# Designing a minibinder for a Streptomyces transthyretin/hydroxyisourate hydrolase domain

The target is a transthyretin/hydroxyisourate hydrolase domain-containing protein from Streptomyces.

Target sequence: MSISVRVLDSTSGRPASGLAISLHTPEHGDGPSLARVRTDDAGRVDPLGPALLPRGAYRLVFATGEYFRDLGFETHYTEVILSVHYPGDAVDLHIPLFLSPFSYSTHRGSR

Starting binder sequence: SYKQAKEILDGILEFVLEELSDFEIINLSEEYKEKILKIIQDGLDNGFTVMAVLKEISPDEYRLIIFIVNPKESFEPGVFRLRKKKN

This is the structural model for those sequences.
């Protein structure tokens, strides 16, 4: 069971393709990430992280500054960081992100 | 352009309905959608961009708020209301 992510780029109304996302634990702080991947053409990463992800706290780091800079947009954010609890077991944690240069939002994912 | 505004709004609505598949938009009509599209189009033509915010009102209700923004100001063309499907 795993973490999955999906990102909308509201400036285009399209999924945010090629957005770099990394997964970290609080224990390792600035250490190596558990995963570093880019969103696909559907704006999705599934799974984010290793196949056997333990229950616990994680940080998802979205390289949004790089993403918008490459598209020619100014942005207030160098990155977006979401701290989440992964319940483990038979539960998939899905994290949607609505991304804009000057705002972002997330909500409880379906399933 | 109108085409661009339509692609943006349609894409946002599609994304929301895929992420909230148990929900439906209860205030969607062709007239309301066209009203919002015209405001978005005018915003895009004047250098604004679109910003979407999905706000949970309750476990069974969300509001999708559409803004057009630039560094100095923002305007709210409209809000779509989502409610959990029955059964």
């Amino acid at each position: 069971m795993s973490i999955s992510v999906r990102v909308l780029d509201s400036t285009s109304g399209r999924p945010a393709s090629g957005l770099a996302i990394s997964l970290h634990t609080p224990e390792h702080g600035d250490g190596p990430s558990l995963a570093r991947v880019r969103t696909d053409d559907a704006g999705r990463v599934d799974p984010l992280g290793p196949a056997l992800l333990p229950r616990g706290a994680y940080r998802l780091v979205f390289a949004t500054g790089e993403y918008f800079r490459d598209l020619g947009f100014e942005t207030h954010y160098t990155e977006v960081i979401l701290s989440v609890h992964y319940p483990g077991d038979a539960v998939d944690l899905h994290i949607p992100l609505f991304l804009s240069p000057f705002s972002y939002s997330t909500h409880r994912g379906s399933r | 352009s109108y085409k661009q505004a339509k692609e943006i709004l349609d894409g946002i609505l599609e994304f929301v309905l895929e992420e909230l598949s148990d929900f439906e938009i209860i205030n969607l009509s062709e007239e309301y959608k066209e009203k919002i599209l015209k405001i978005i189009q005018d915003g895009l033509d004047n250098g604004f961009t679109v910003m979407a915010v999905l706000k949970e009102i309750s476990p069974d209700e969300y509001r999708l708020i559409i803004f057009i923004v630039n560094p100095k100001e923002s305007f709210e063309p409209g809000v779509f209301r989502l409610r959990k499907k029955k059964n």

Every structure and binding outcome here is computed, not measured in a laboratory.

## The first helix

How would you characterise the effect of F15I, E19K and L20I on the starting binder?

Prediction: Very unfavourable, and binding suffers greatly. In the starting helix, Phe15 rests against target Arg6, Val7, Leu8 and Phe98, while Glu19 forms a salt bridge with target Arg6 and a hydrogen bond to His94. Binder Leu20, in the following loop, makes little contact. The variant cannot be placed reliably on the target. Losing the ring and reversing the charge are plausible causes, but their effects cannot be separated.

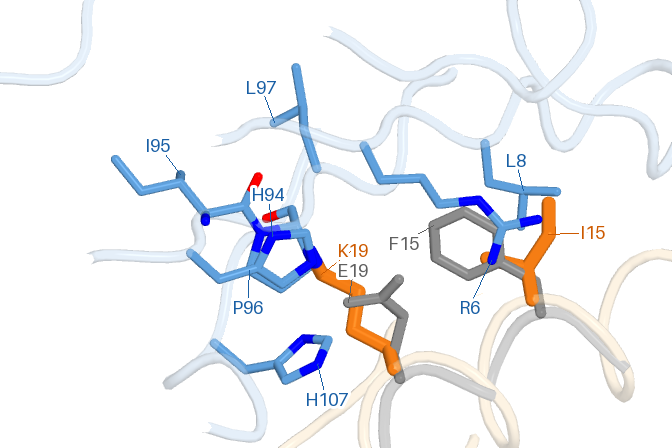
F15I and E19K laid onto the earlier pose, with old side chains gray, new ones orange, and target residues including Arg6, Leu8 and His94 blue. The close-ups each come from a single predicted structure, whose polar contacts are dashed; the discussion ignores those that don't recur across predictions.

Could G11F boost the binder's predicted affinity?

Prediction: No, it likely reduces binding sharply. Binder Gly11 only grazes target Leu8 and Gly13, and with phenylalanine there, no dependable binding arrangement emerges. Perhaps the helix lies too close to the target to admit a ring. The starting design remains the baseline.

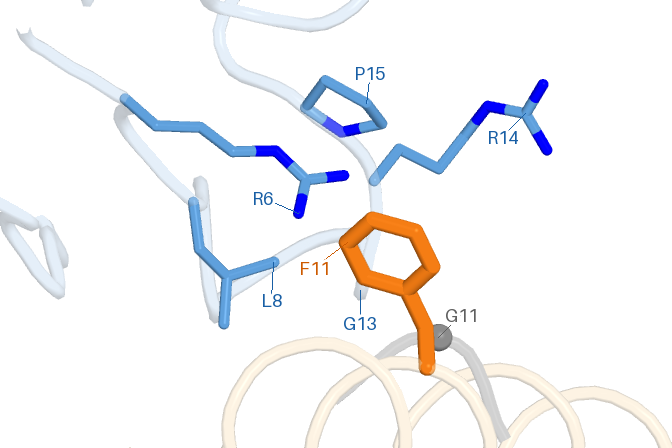
G11F beside target Arg6, Leu8, Gly13, Arg14 and Pro15.

## The second strand

Is the M51A variant predicted to bind more strongly?

Prediction: Yes, it appears to bind more strongly. Binder Met51 lies against target Ser100 and Ser103, which alanine hardly reaches. Its neighbours gain, however: binder Thr49 meets target Pro101, and binder Ala52 contacts target Phe98 and makes a backbone hydrogen bond to Ser105. Trimming the side chain may let the strand settle closer. M51A joins the baseline.

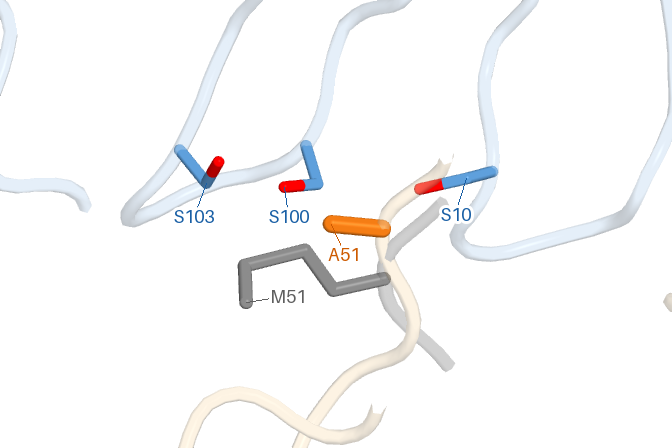
M51A with target Ser10, Ser100 and Ser103.

## Along the helices

If the baseline acquires E7K and K33H, which way does binding move?

Prediction: Upward, most likely. Binder Glu7, salt-bridged to target Arg14 in the starting design, by now only brushes that residue, Ser12 and Gly13. Lysine brushes just the last two. Position 33, in the binder's second helix, has no lasting target contact either way. The contacts do not explain the gain, but both changes carry forward.

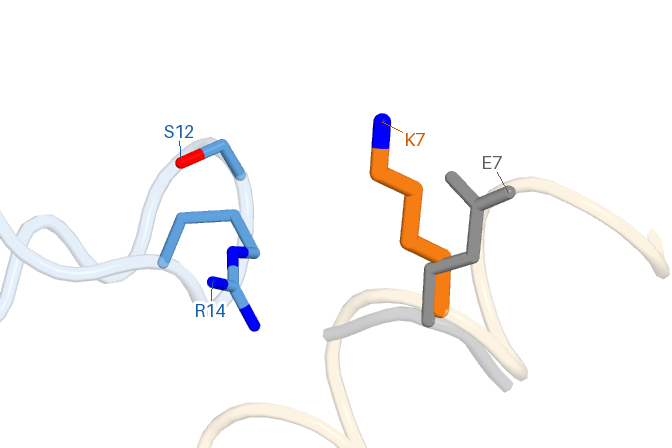
E7K near target Ser12 and Arg14.

Does Q4R weaken the modelled interaction?

Prediction: No, the interaction is essentially unaffected. Binder Gln4, early in the first helix, has no consistent partner, and the longer arginine only skims target Thr11. The baseline keeps glutamine.

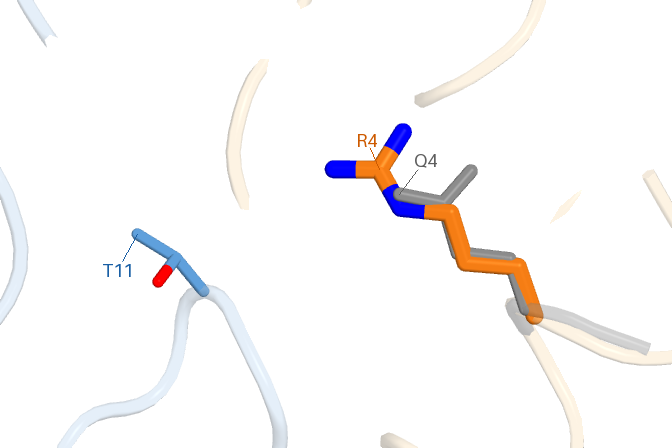
Q4R near target Thr11.

Suppose K7E is introduced into the baseline. What happens to binding?

Prediction: Probably little change at all. Either side chain makes only glancing contact with target Ser12 and Gly13. Charge here seems unimportant, which suggests that the earlier gain owes more to K33H, for reasons the contacts do not reveal. The baseline retains Lys7.

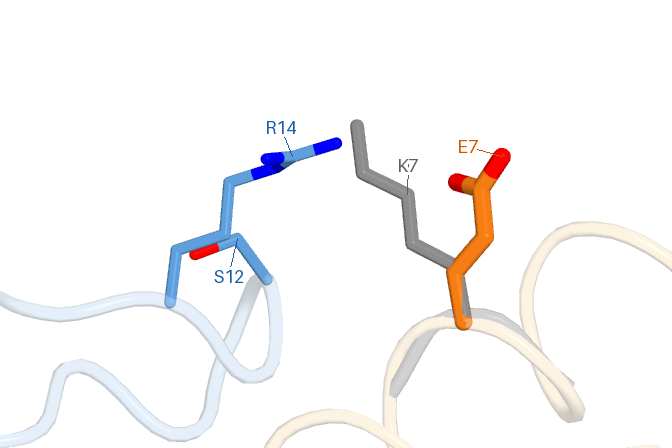
K7E near target Ser12 and Arg14.

How would you describe the effect of G11H with L20T?

Prediction: Unfavourable, as binding suffers. Unlike glycine, binder His11 hydrogen-bonds to the backbone of target Ser12 and presses against Gly13 and Arg14. Binder position 20 still just grazes target Ser110. Meanwhile, binder Ile8 loses target Thr11, and binder Thr49 loses target Pro101. As with G11F, added bulk may displace the binder, though L20T could contribute.

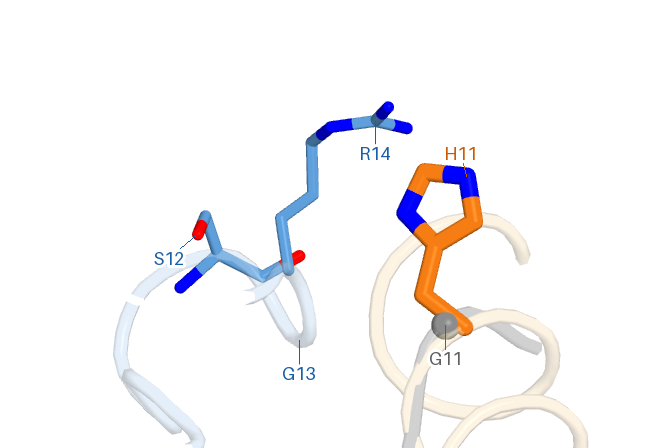
G11H with target Ser12, Gly13 and Arg14.

Could V16F raise the expected affinity?

Prediction: No, it likely reduces binding greatly. Binder Val16 sits against target Phe98, and phenylalanine reaches His107 as well. The surrounding contacts rearrange: binder Ile12 trades target Leu8 for Phe98, binder Leu54 loses Phe98, and binder Glu19 loses its salt bridge to target Arg44. Despite new contacts for binder Phe15, the extra ring seems to crowd an already filled patch. Valine stays.

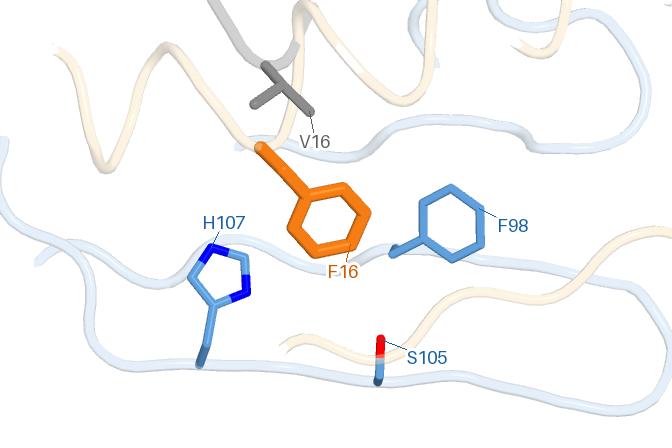
V16F with target Phe98, Ser105 and His107.

## The second strand and its surroundings

Is the A51Y variant expected to bind more strongly?

Prediction: No, it appears to bind more weakly. Tyrosine leans on target Ser100 and Ser103, much as methionine does. Binder Thr49 parts from target Pro101, binder Ile8 parts from target Thr11, and the backbone bond from binder Ala52 to target Ser105 disappears. A large side chain here may prop the strand away.

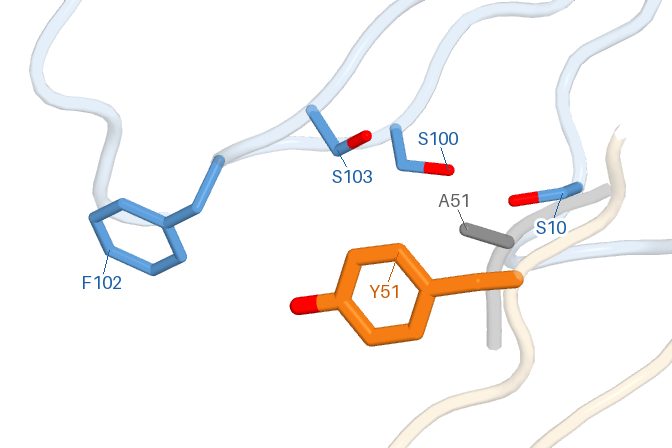
A51Y with target Ser10, Ser100, Phe102 and Ser103.

Imagine the baseline gains Q4R and A51D. In which direction does binding go?

Prediction: Downward, most likely. Binder Arg4 finds no stable partner. Binder Asp51 adds hydrogen bonds to target Ser100 and Ser103, but the links to target Pro101, Ser105 and Arg44 made by binder Thr49, Ala52 and Glu19 are lost. Since Q4R alone is neutral, aspartate is the likelier cause, perhaps because partly burying a charge is costly.

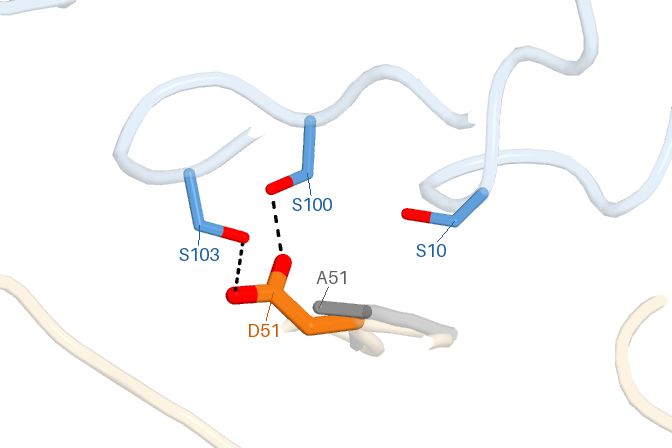
A51D with target Ser10, Ser100 and Ser103.

Does combining V50Y and A52G weaken the computed interaction?

Prediction: Yes, it weakens it severely. The backbone hydrogen bond from binder Val50 to target Ser10 is absent with tyrosine. Binder Gly52 keeps its bond to target Ser105 but, lacking alanine's methyl group, loses target Phe98. Glycine also tends to destabilise strands, so either change could be responsible.

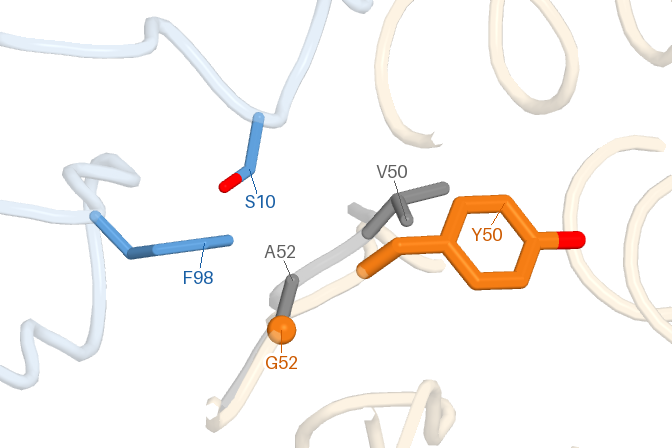
V50Y and A52G with target Ser10 and Phe98.

Suppose the binder receives F15Q and A51S. What becomes of binding?

Prediction: It probably weakens. On the helix, binder Gln15 hydrogen-bonds to target Arg6 and still meets Leu8 and Pro15, but gives up the ring's contacts with Val7 and Phe98. Binder Ser51 gains hydrogen bonds to target Ser100 and Ser103, while binder Ile12 loses target Leu8. The new polar bonds apparently do not repay the lost hydrophobic packing, although neither change is isolated.

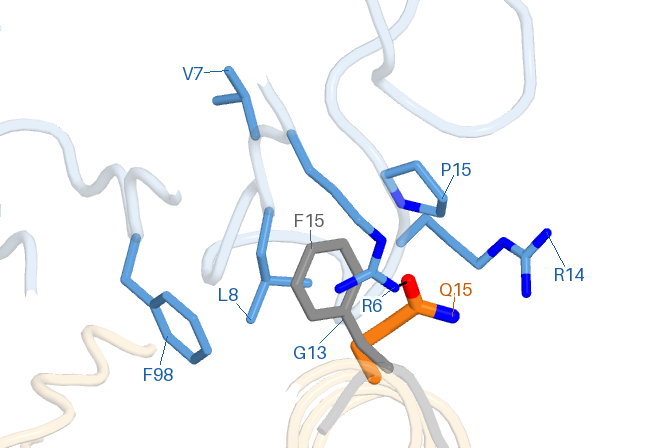
F15Q among target residues including Arg6, Val7, Leu8, Pro15 and Phe98.

How would you characterise D22E, A52T and F67Y together?

Prediction: Unfavourable, with binding reduced. Binder Thr52 hydrogen-bonds to target Ser10 in place of alanine's contacts with Phe98 and Ser105, and binder Val50 loses its own bond to Ser10. The binder's loop position 22 stays unengaged, and its third-strand position 67 loses a faint contact with target Ser103. Branched threonine may disturb the strand's alignment, but the other changes cannot be excluded.

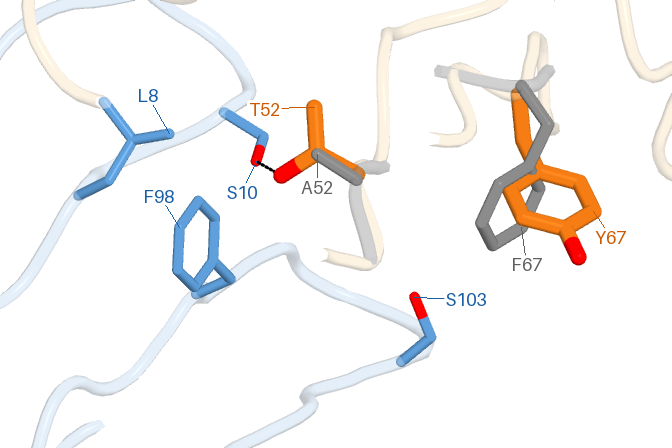
A52T and F67Y with target Leu8, Ser10, Phe98 and Ser103.

Could A51F with A52V boost the modelled affinity?

Prediction: No, binding likely falls steeply. Binder Phe51 makes fuller contact with target Ser100 and Ser103, and binder Val52 preserves alanine's contacts. Binder Val50 even gains a backbone bond to target Ser100, though binder Thr49 again loses target Pro101. Excess bulk is plausible, but the contacts hardly explain so large a drop. Both alanines stay.

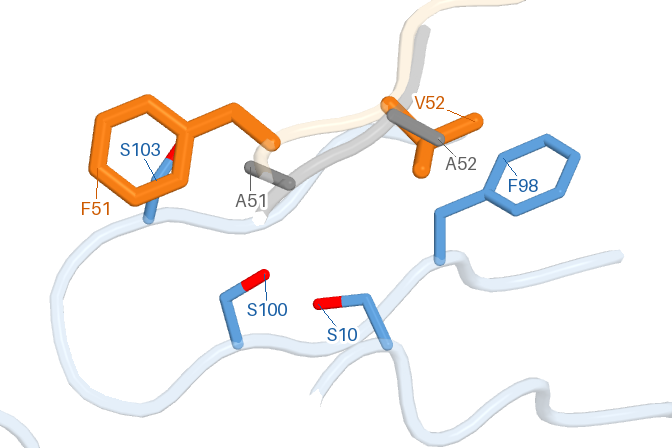
A51F and A52V with target Ser10, Phe98, Ser100 and Ser103.

Is the V53L variant predicted to hold the target more tightly?

Prediction: No, it appears comparable. Both nonpolar side chains only skim target Phe98 and Ser105, so the extra carbon seems to add little. The baseline keeps Val53.

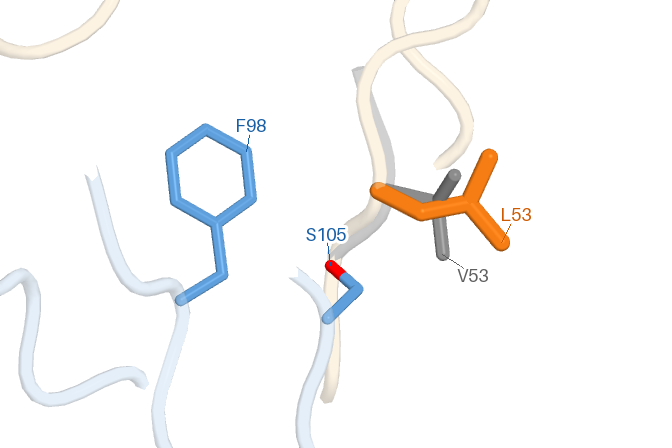
V53L with target Phe98 and Ser105.

## The start of the first helix and the third strand

If the baseline takes on Q4R, K7E and R63N, which way does binding move?

Prediction: Upward, most likely. Unlike glutamine, binder Arg4 now hydrogen-bonds to the backbone of target Thr11. Binder position 7 still brushes target Ser12 and Gly13, and position 63, in the binder's third strand, has no persistent contact before or after. Q4R and K7E are each neutral alone, so the gain may come from R63N or from the combination. All three are kept.

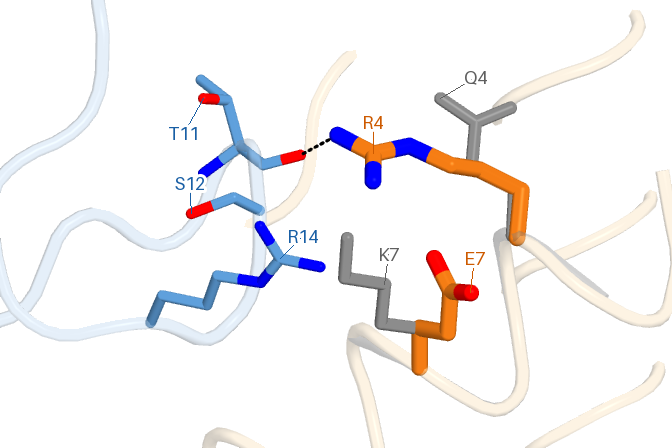
Q4R and K7E with target Thr11, Ser12 and Arg14.

## The whole interface

This last variant is the best overall and is predicted to bind far better than the start, with a confidently modelled interface. It carries Q4R, K33H, M51A and R63N, and position 7 is back to glutamate.

Final binder sequence: SYKRAKEILDGILEFVLEELSDFEIINLSEEYHEKILKIIQDGLDNGFTVAAVLKEISPDEYNLIIFIVNPKESFEPGVFRLRKKKN

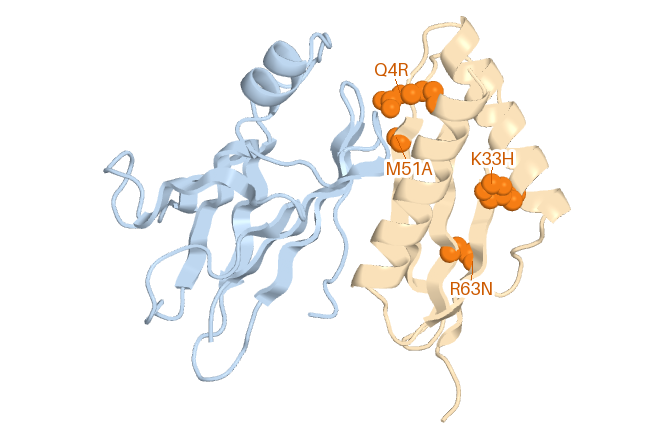
The final complex, with the target pale blue, the binder pale orange, and side chains that differ from the start as orange spheres.

The predictions favor hydrophobic cover for target Leu8 and Phe98, supplied by binder Ile12, aromatic Phe15, compact Val16, Ala52 and Leu54. Acidic side chains border this patch: binder Glu18 and Glu19 pair with target Arg6, Glu19 also with target Arg44, and binder Glu56 with target Arg108. Binder Arg4 and Ile8 engage the target loop at Thr11.

On the binder's second strand, the predictions favor alanine at 51 and 52. With these small side chains, Val50 and Ala52 make backbone hydrogen bonds to target Ser10 and Ser105, and binder Thr49 reaches target Pro101. The predictions argue against rings at binder positions 11, 16 and 51 and, less certainly because the changes come in groups, against charge at 51 or replacing Phe15, Glu19, Val50 or Ala52. On this surface, a side chain that gains contacts of its own often costs its neighbours theirs.